User: A phenylalanine is the lone aromatic residue in a patch of helix, strand and loop on my target, septation protein SpoVG from the Bacteroidota/Chlorobiota group.

Target: MRVLNMKKFSGSNHLRAFFDVETTEEITIKGFKIADGKNGLFIAPPSDQDKNDKKKYWDKVKMPRELKEKLTTMALAEYEKLSG

Starting nanobody: QVQLVESGGGSVQAGGSLRLSCAASGSNFTIVRMGWFRQAPGKEREGVAALISYNGETYYANSVKGRFTVSLDNAKNTVYLQMNSLKPEDTALYYCAALGFNLNDEPPLGARHYWGQGTQVTVSA

Structure prediction before any mutation:
């Protein structure tokens, strides 16, 4: 599993970056995000905004907890390299 | 609660060696990046060495390459800085720093920066 195409985003109060993920099977999933929340920086999967509720989003990708923790570690490490 | 505790500082003559340790205390802390900064009197704090946890990549300031080695013991959540061939200009207060997240936090898990209190390294000519 690899983090690809990390791109910082500077125009938002909470959104910090976009990135893509290549799985071990060589599937590329586009549109992951890094955001700044109450507990610090976190990742969010690609999602769709609900047509009827602008505050509601539907995740397009689901991951087991262990995989999400691993991806968070990888993505935040790559993000910190760009800040340097 | 996560705390970083440095040890191993002290006084040494030029050409000598020291090994700094920094333990991240607290259960369920996951390290993203861990490393060392230093600050000499009257100077700005500078990065010395860092290690990325998931792939083991290391980074060094040019002034310490070849002399300093950073390493991580994941089982102990402890980062080390082996300092060889020390010079008087290495004299500084050395800080451990970590980027990581506490698995006890409510989702979404967020990463924060943590700093130690620092350990003094003094190198005599």
């Amino acid at each position: 599993m690899r983090v690809l195409n990390m791109k910082k985003f500077s125009g938002s109060n909470h959104l910090r970056a976009f990135f893509d993920v290549e799985t071990t099977e060589e599937i590329t999933i586009k549109g992951f995000k890094i955001a700044d929340g109450k507990n610090g920086l976190f990742i969010a999967p690609p999602s769709d905004q609900d047509k009827n509720d602008k505050k509601k989003y539907w995740d397009k990708v689901k991951m087991p907890r262990e995989l999400k923790e691993k991806l968070t570690t990888m993505a935040l490490a790559e993000y910190e390299k760009l800040s340097g | 609660q996560v705390q970083l505790v440095e040890s191993g500082g002290g006084s040494v003559q030029a050409g000598g060696s020291l090994r700094l340790s920094c333990a991240a205390s607290g259960s369920n802390f996951t390290i993203v990046r861990m490393g060392w900064f230093r600050q000499a009197p009257g100077k700005e704090r500078e990065g010395v060495a860092a290690l990325i946890s998931y792939n083991g990549e290391t980074y060094y300031a040019n002034s310490v390459k070849g002399r300093f080695t950073v390493s991580l013991d994941n089982a102990k959540n402890t980062v080390y800085l082996q300092m060889n061939s020390l010079k008087p200009e290495d004299t500084a207060l050395y800080y451990c720093a970590a980027l990581g997240f506490n698995l006890n936090d409510e989702p979404p898990l967020g990463a924060r920066h943590y700093w130690g209190q620092g350990t003094q390294v003094t190198v005599s000519a």

Numbering is sequential along each chain. How should I read each candidate?

Model: Compare it with the parent sequence, the best design so far. All structures and outcomes here are computed, so they are plausible but unmeasured.

User: Is E57I predicted to improve or worsen binding?

Model: The binder's Glu57, in CDR2, has no assignable contacts, since the starting nanobody cannot be placed reliably on the target. The edit worsens predicted binding. Placement stays uncertain, so contacts offer no explanation.

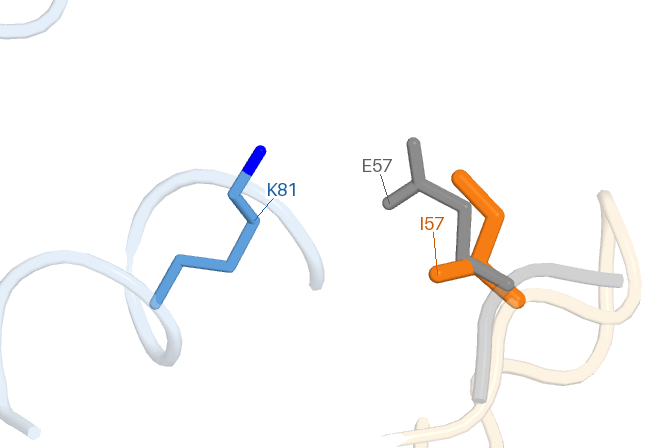
E57I is shown with target Lys81, the old side chain in gray, the new in orange and the target in blue. These views use one predicted model apiece and draw its polar contacts as dashes; the discussion ignores those that don't recur across predictions.

User: Consider E106L/L109M/A111P. Does it raise, lower or preserve binding?

Model: These CDR3 residues also lack defined partners. It lowers predicted binding. No dependable pose emerges to show why.

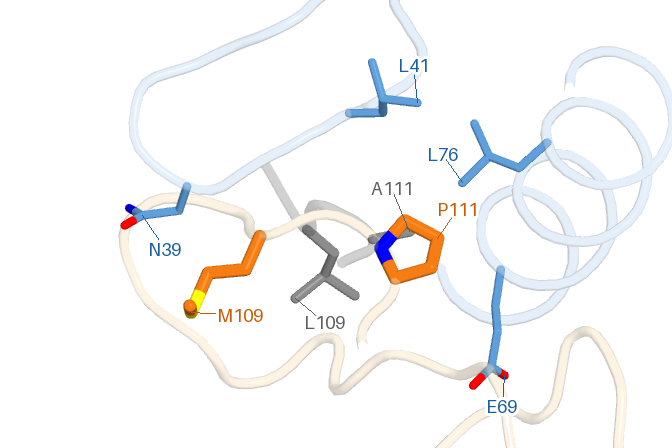
L109M/A111P is shown with target Asn39, Leu41, Glu69 and Leu76.

User: Would Y54D/L103E be affinity-maturing?

Model: The binder's Tyr54 in CDR2 and Leu103 in CDR3 have no settled contacts. No, it erodes predicted affinity. With the pose still unresolved, the cause is unclear.

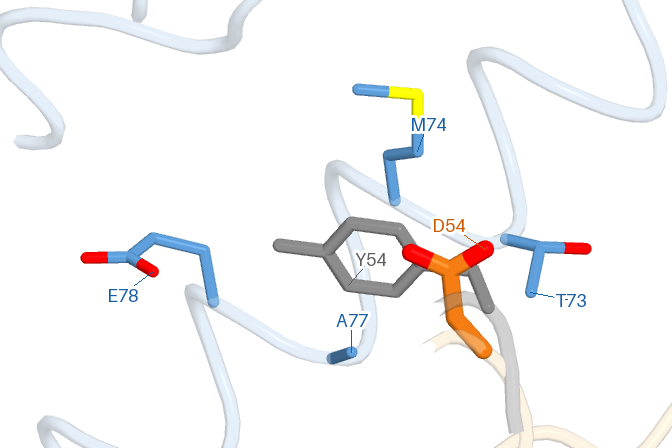
Y54D is shown with target Thr73, Met74, Ala77 and Glu78.

User: Does G110F improve or worsen binding?

Model: The binder's Gly110, in CDR3, has no side chain or defined partner. The edit greatly improves predicted binding, and this candidate becomes the parent sequence. Phe110 rests against the target's Asn39, Gly40 and Phe42, where loop meets strand. Replacing glycine probably supplies packing surface and restrains CDR3.

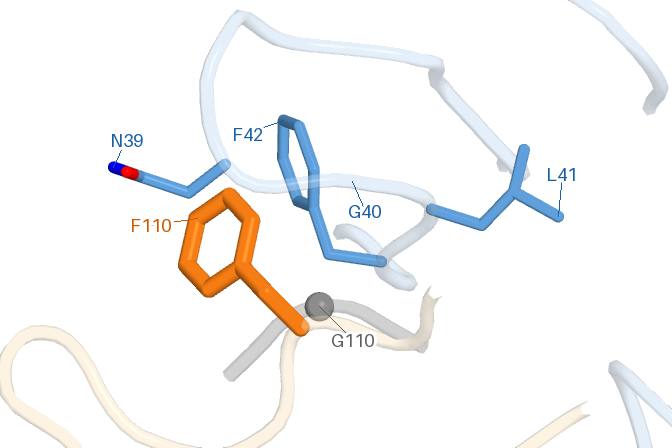
G110F is shown with target Asn39, Gly40, Leu41 and Phe42.

User: Does T30R/V32I raise, lower or preserve binding?

Model: In CDR1, Thr30 grazes target Thr73, while Val32 sits against Thr73, Leu76 and Ala77 on the target helix. The pair raises predicted binding and is carried forward. Arg30 has no lasting contact, and Ile32 keeps valine's partners. Its extra carbon may fill that largely nonpolar patch better, though neither edit is tested alone.

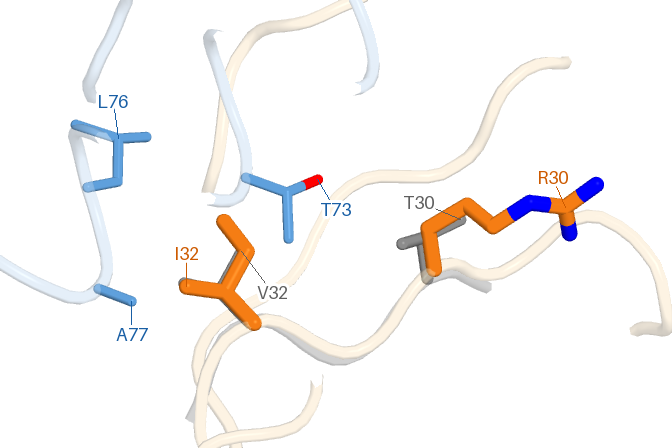
T30R/V32I is shown with target Thr73, Leu76 and Ala77.

User: Would E57Y/A111I mature affinity?

Model: The binder's Glu57 forms a salt bridge with target Lys81, and Ala111 in CDR3 hydrogen-bonds to target Leu41, backbone to backbone. No, predicted affinity falls sharply. The nanobody no longer docks reliably. A branched side chain might disrupt the backbone pairing, but the tyrosine could also be responsible.

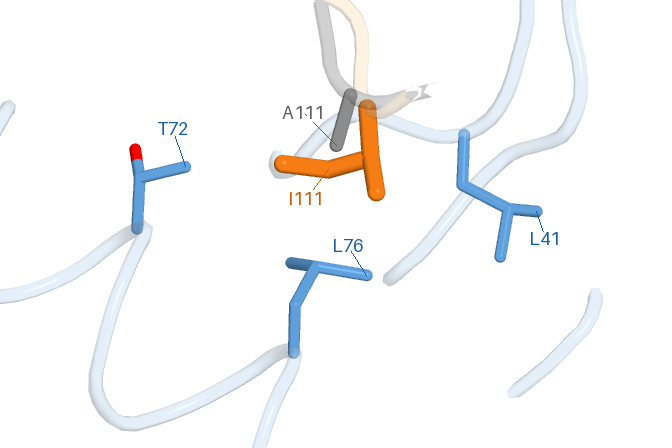
A111I is shown with target Leu41, Thr72 and Leu76.

User: Can you tell me whether I52V/F101W improves or worsens binding?

Model: Ile52 in CDR2 brushes target Ala77, and Phe101 in CDR3 lies against target Thr72. Modelled binding is far worse. Val52 still brushes Ala77 and Trp101 adds target Thr73, but the binder's Leu103 loses its packing against target Glu69. The larger ring may displace that stretch of CDR3.

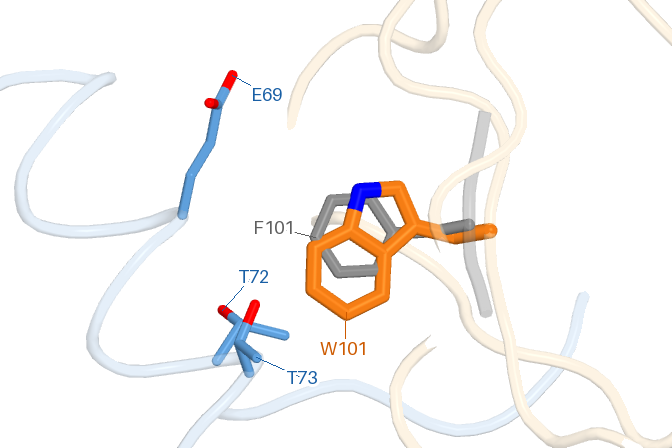
F101W is shown with target Glu69, Thr72 and Thr73.

User: Consider P107R. Does it raise, lower or preserve binding?

Model: Pro107 in CDR3 only skims target Asn39. The edit lowers predicted binding. Arg107 grazes target Lys68, and the binder's Phe101 gains target Thr73. Like charges meeting, or the loss of proline's rigidity, may outweigh that gain.

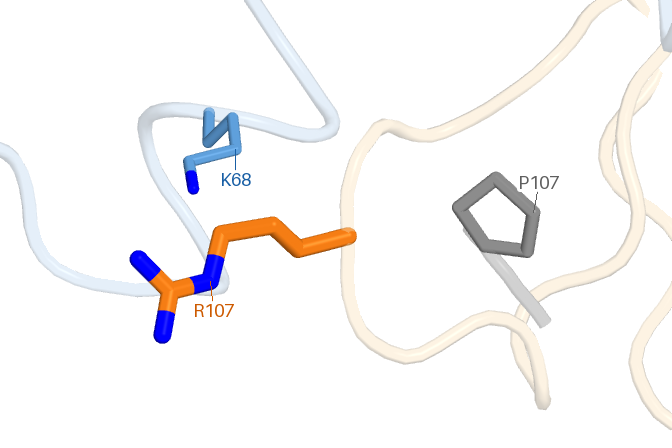
P107R is shown with target Lys68, the old binder laid onto the new pose.

User: Would G100A/F110L/H113G count as affinity-maturing?

Model: In CDR3, Gly100 has no stable partner, Phe110 covers target Asn39, Gly40 and Phe42, and His113 lightly meets target Leu41 and Glu80. No, it severely erodes predicted affinity. Leu110 keeps the same partners, while Ala100 and Gly113 hold none. Contacts change too little to explain this, though moving a glycine could reshape the loop.

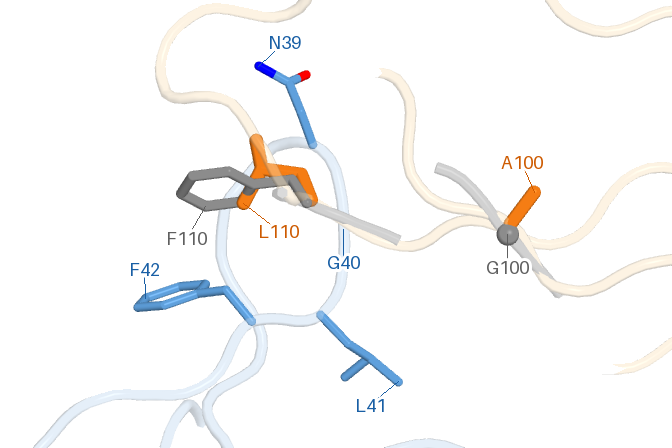
G100A/F110L is shown with target Asn39, Gly40, Leu41 and Phe42.

User: Does E57D improve or worsen binding?

Model: The binder's Glu57 is salt-bridged to target Lys81. The edit looks neutral in the prediction, so the parent sequence stays. The shorter Asp57 hardly reaches the lysine, suggesting that the bridge itself contributes little.

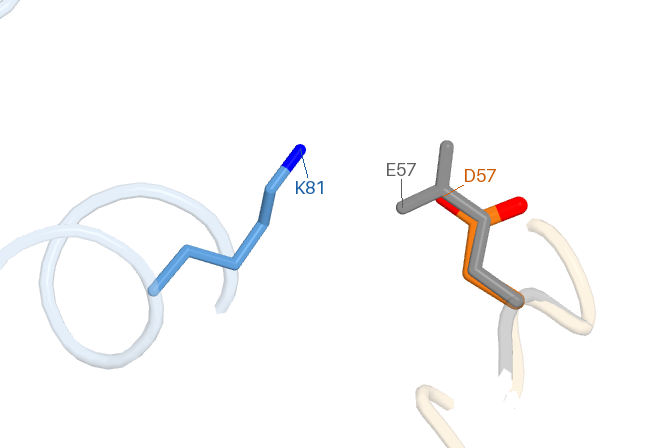
E57D is shown with target Lys81.

User: Does Y54W raise, lower or preserve binding?

Model: The binder's Tyr54 lies against target Met74 and Ala77 and hydrogen-bonds to target Glu78. Predicted binding is roughly preserved, and tyrosine stays. Trp54 rests on target Thr73 and Met74, its broader ring perhaps offsetting the lost hydrogen bond.

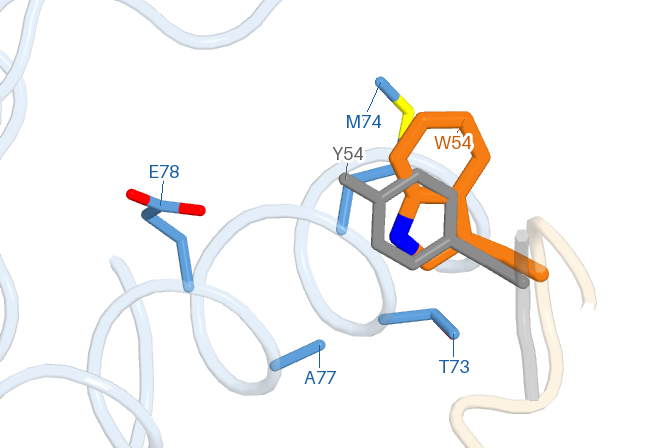
Y54W is shown with target Thr73, Met74, Ala77 and Glu78.

User: Would F101I/L103N/L109P mature affinity?

Model: In CDR3, Phe101 meets target Thr72, and Leu109 meets target Lys68 and Glu69. Leu103 also touches that glutamate, and its backbone hydrogen-bonds to target Arg65. No, expected affinity drops. Ile101 and Pro109 keep their partners, while Asn103 trades leucine's contacts for a hydrogen bond to Glu69. Reduced nonpolar cover over the helix may matter, but no single edit can be blamed.

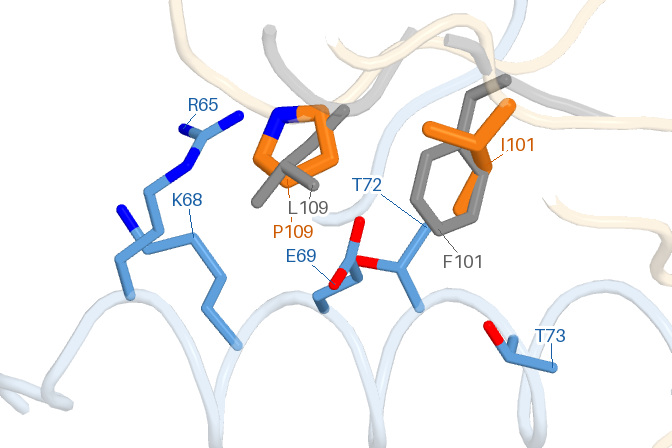
F101I/L109P is shown with target Arg65, Lys68, Glu69, Thr72 and Thr73.

User: Does I32F/Y59L improve or worsen binding?

Model: The binder's Ile32 sits on target Thr73, Leu76 and Ala77, and Tyr59 in CDR2 skims target Lys81. Predicted binding worsens greatly. Phe32 loses Ala77, and Leu59 settles against target Lys81 and Leu82. The binder's Arg33 hydrogen-bonds to the Lys81 backbone, and its Phe37 reaches target Leu82 and Ser83. Meanwhile, binder Tyr54 loses target Ala77 and Glu78, and binder Glu57 loses its salt bridge. The new ring may be too bulky, shifting the nanobody toward the helix end.

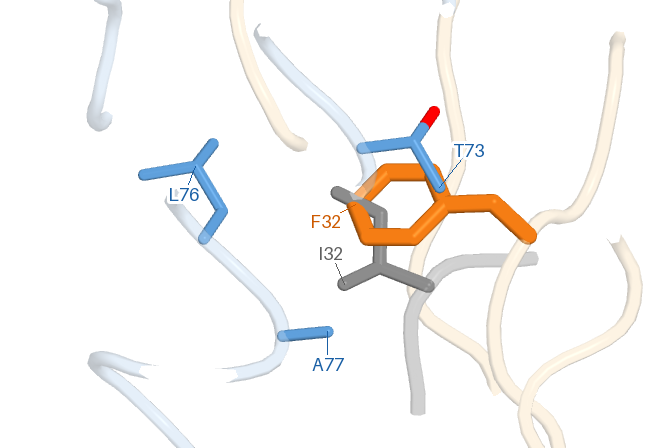
I32F is shown with target Thr73, Leu76 and Ala77.

User: Consider F110E. Does it raise, lower or preserve binding?

Model: The binder's Phe110 covers target Asn39, Gly40 and Phe42. Modelled binding is about the same, so phenylalanine stays. Glu110 retains that packing and hydrogen-bonds to target Asn39 and the backbone of target Lys38 and Asn39. Polar bonds to the loop can apparently compensate for losing the ring.

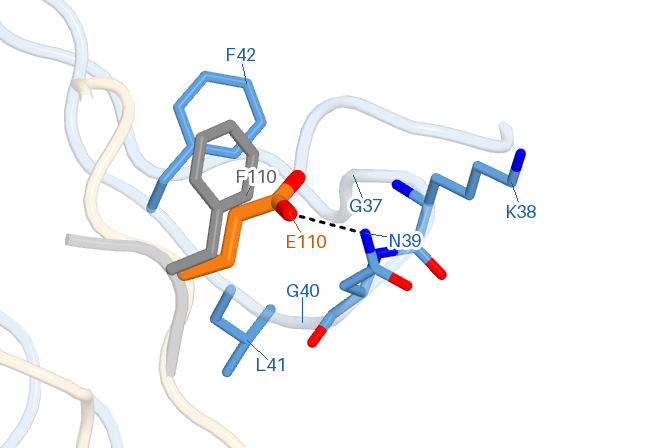
F110E is shown with target residues Gly37 through Phe42.

User: Would I32V/L99Y/R112N be affinity-maturing?

Model: The binder's Ile32 contacts target Thr73, Leu76 and Ala77. In CDR3, Leu99 meets target Glu80, while Arg112 lies along target Asn39 and hydrogen-bonds to its backbone. No, it erodes predicted affinity. Val32 and Tyr99 keep their partners, Asn112 keeps only the hydrogen bond, and binder Phe101 gains target Thr73. Thinner packing at positions 32 and 112 is a possible cause.

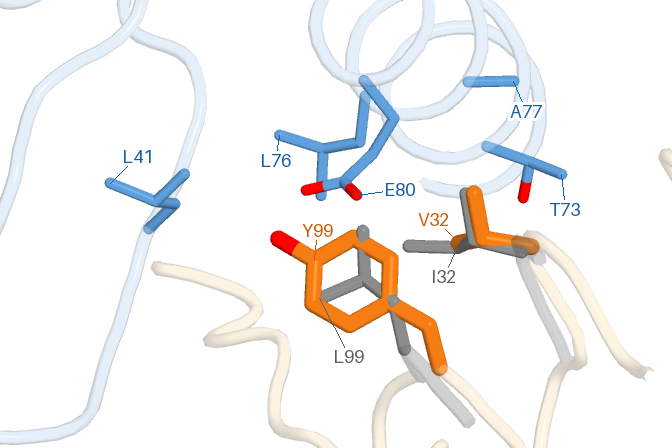
I32V/L99Y is shown with target Leu41, Thr73, Leu76, Ala77 and Glu80.

User: Does I52F/L99F/N104D improve or worsen binding?

Model: The binder's Ile52 just reaches target Ala77, its Leu99 meets target Glu80, and Asn104 in CDR3 has no stable partner. The candidate improves predicted binding and becomes the parent sequence. Phe52 presses against target Ala77 and Lys81, Phe99 spans target Leu41, Leu76 and Glu80, and Asp104 remains unengaged. Binder Arg33 gains a salt bridge to Glu80 and binder Tyr54 a hydrogen bond to Lys81, although binder Leu103 loses its bond to target Arg65. The rings probably fill spare space, but their contributions are not isolated.

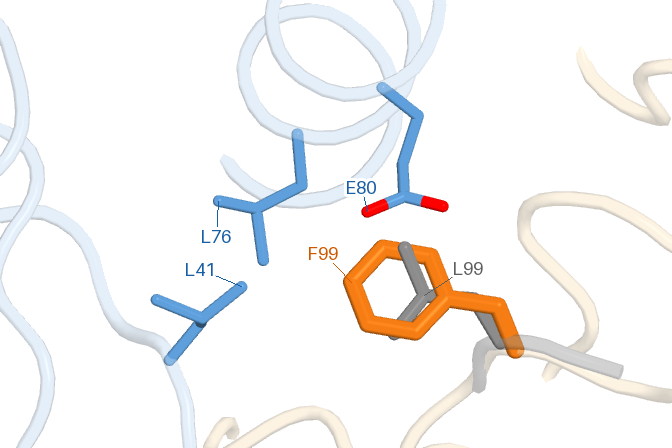
L99F is shown with target Leu41, Leu76 and Glu80.

User: Which design comes out best?

Model: The one carrying T30R/V32I/I52F/L99F/N104D/G110F, which has a confidently modelled interface and far better predicted binding than the start.

Its sequence: QVQLVESGGGSVQAGGSLRLSCAASGSNFRIIRMGWFRQAPGKEREGVAALFSYNGETYYANSVKGRFTVSLDNAKNTVYLQMNSLKPEDTALYYCAAFGFNLDDEPPLFARHYWGQGTQVTVSA

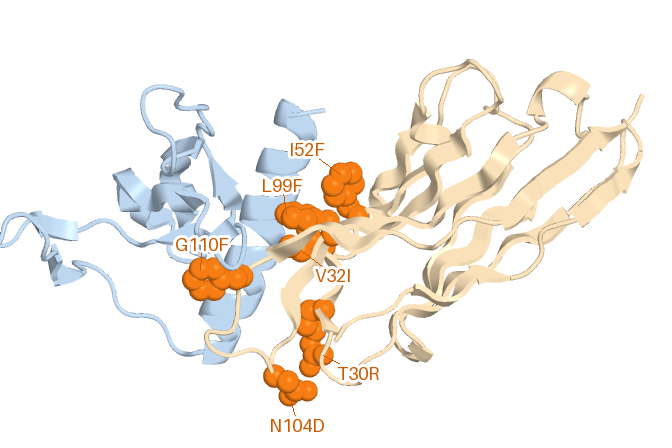
The final complex is shown with the target pale blue, the binder pale orange and side chains differing from the start as orange spheres.

User: What does this target want from a binder?

Model: The predictions favor holding two neighboring surfaces. At the target's loop and strand, binder position 110 wants a side chain that covers Asn39, Gly40 and Phe42, and phenylalanine and glutamate serve similarly. Beside it, binder Ala111 pairs with the backbone of target Leu41, and binder Arg112 holds target Asn39.

Along the target helix, they favor nonpolar packing from the binder: isoleucine at 32, phenylalanine at 52, 99 and 101, tyrosine or tryptophan at 54, and leucine at 103 and 109. Binder Arg33 and His113 add polar bonds to target Glu80, and either acidic residue suits position 57.

They disfavor arginine at binder position 107. They also caution against extra bulk at 32, 101 or 111, moving CDR3's glycines, and trimming its packing side chains, though those warnings rest on combined edits.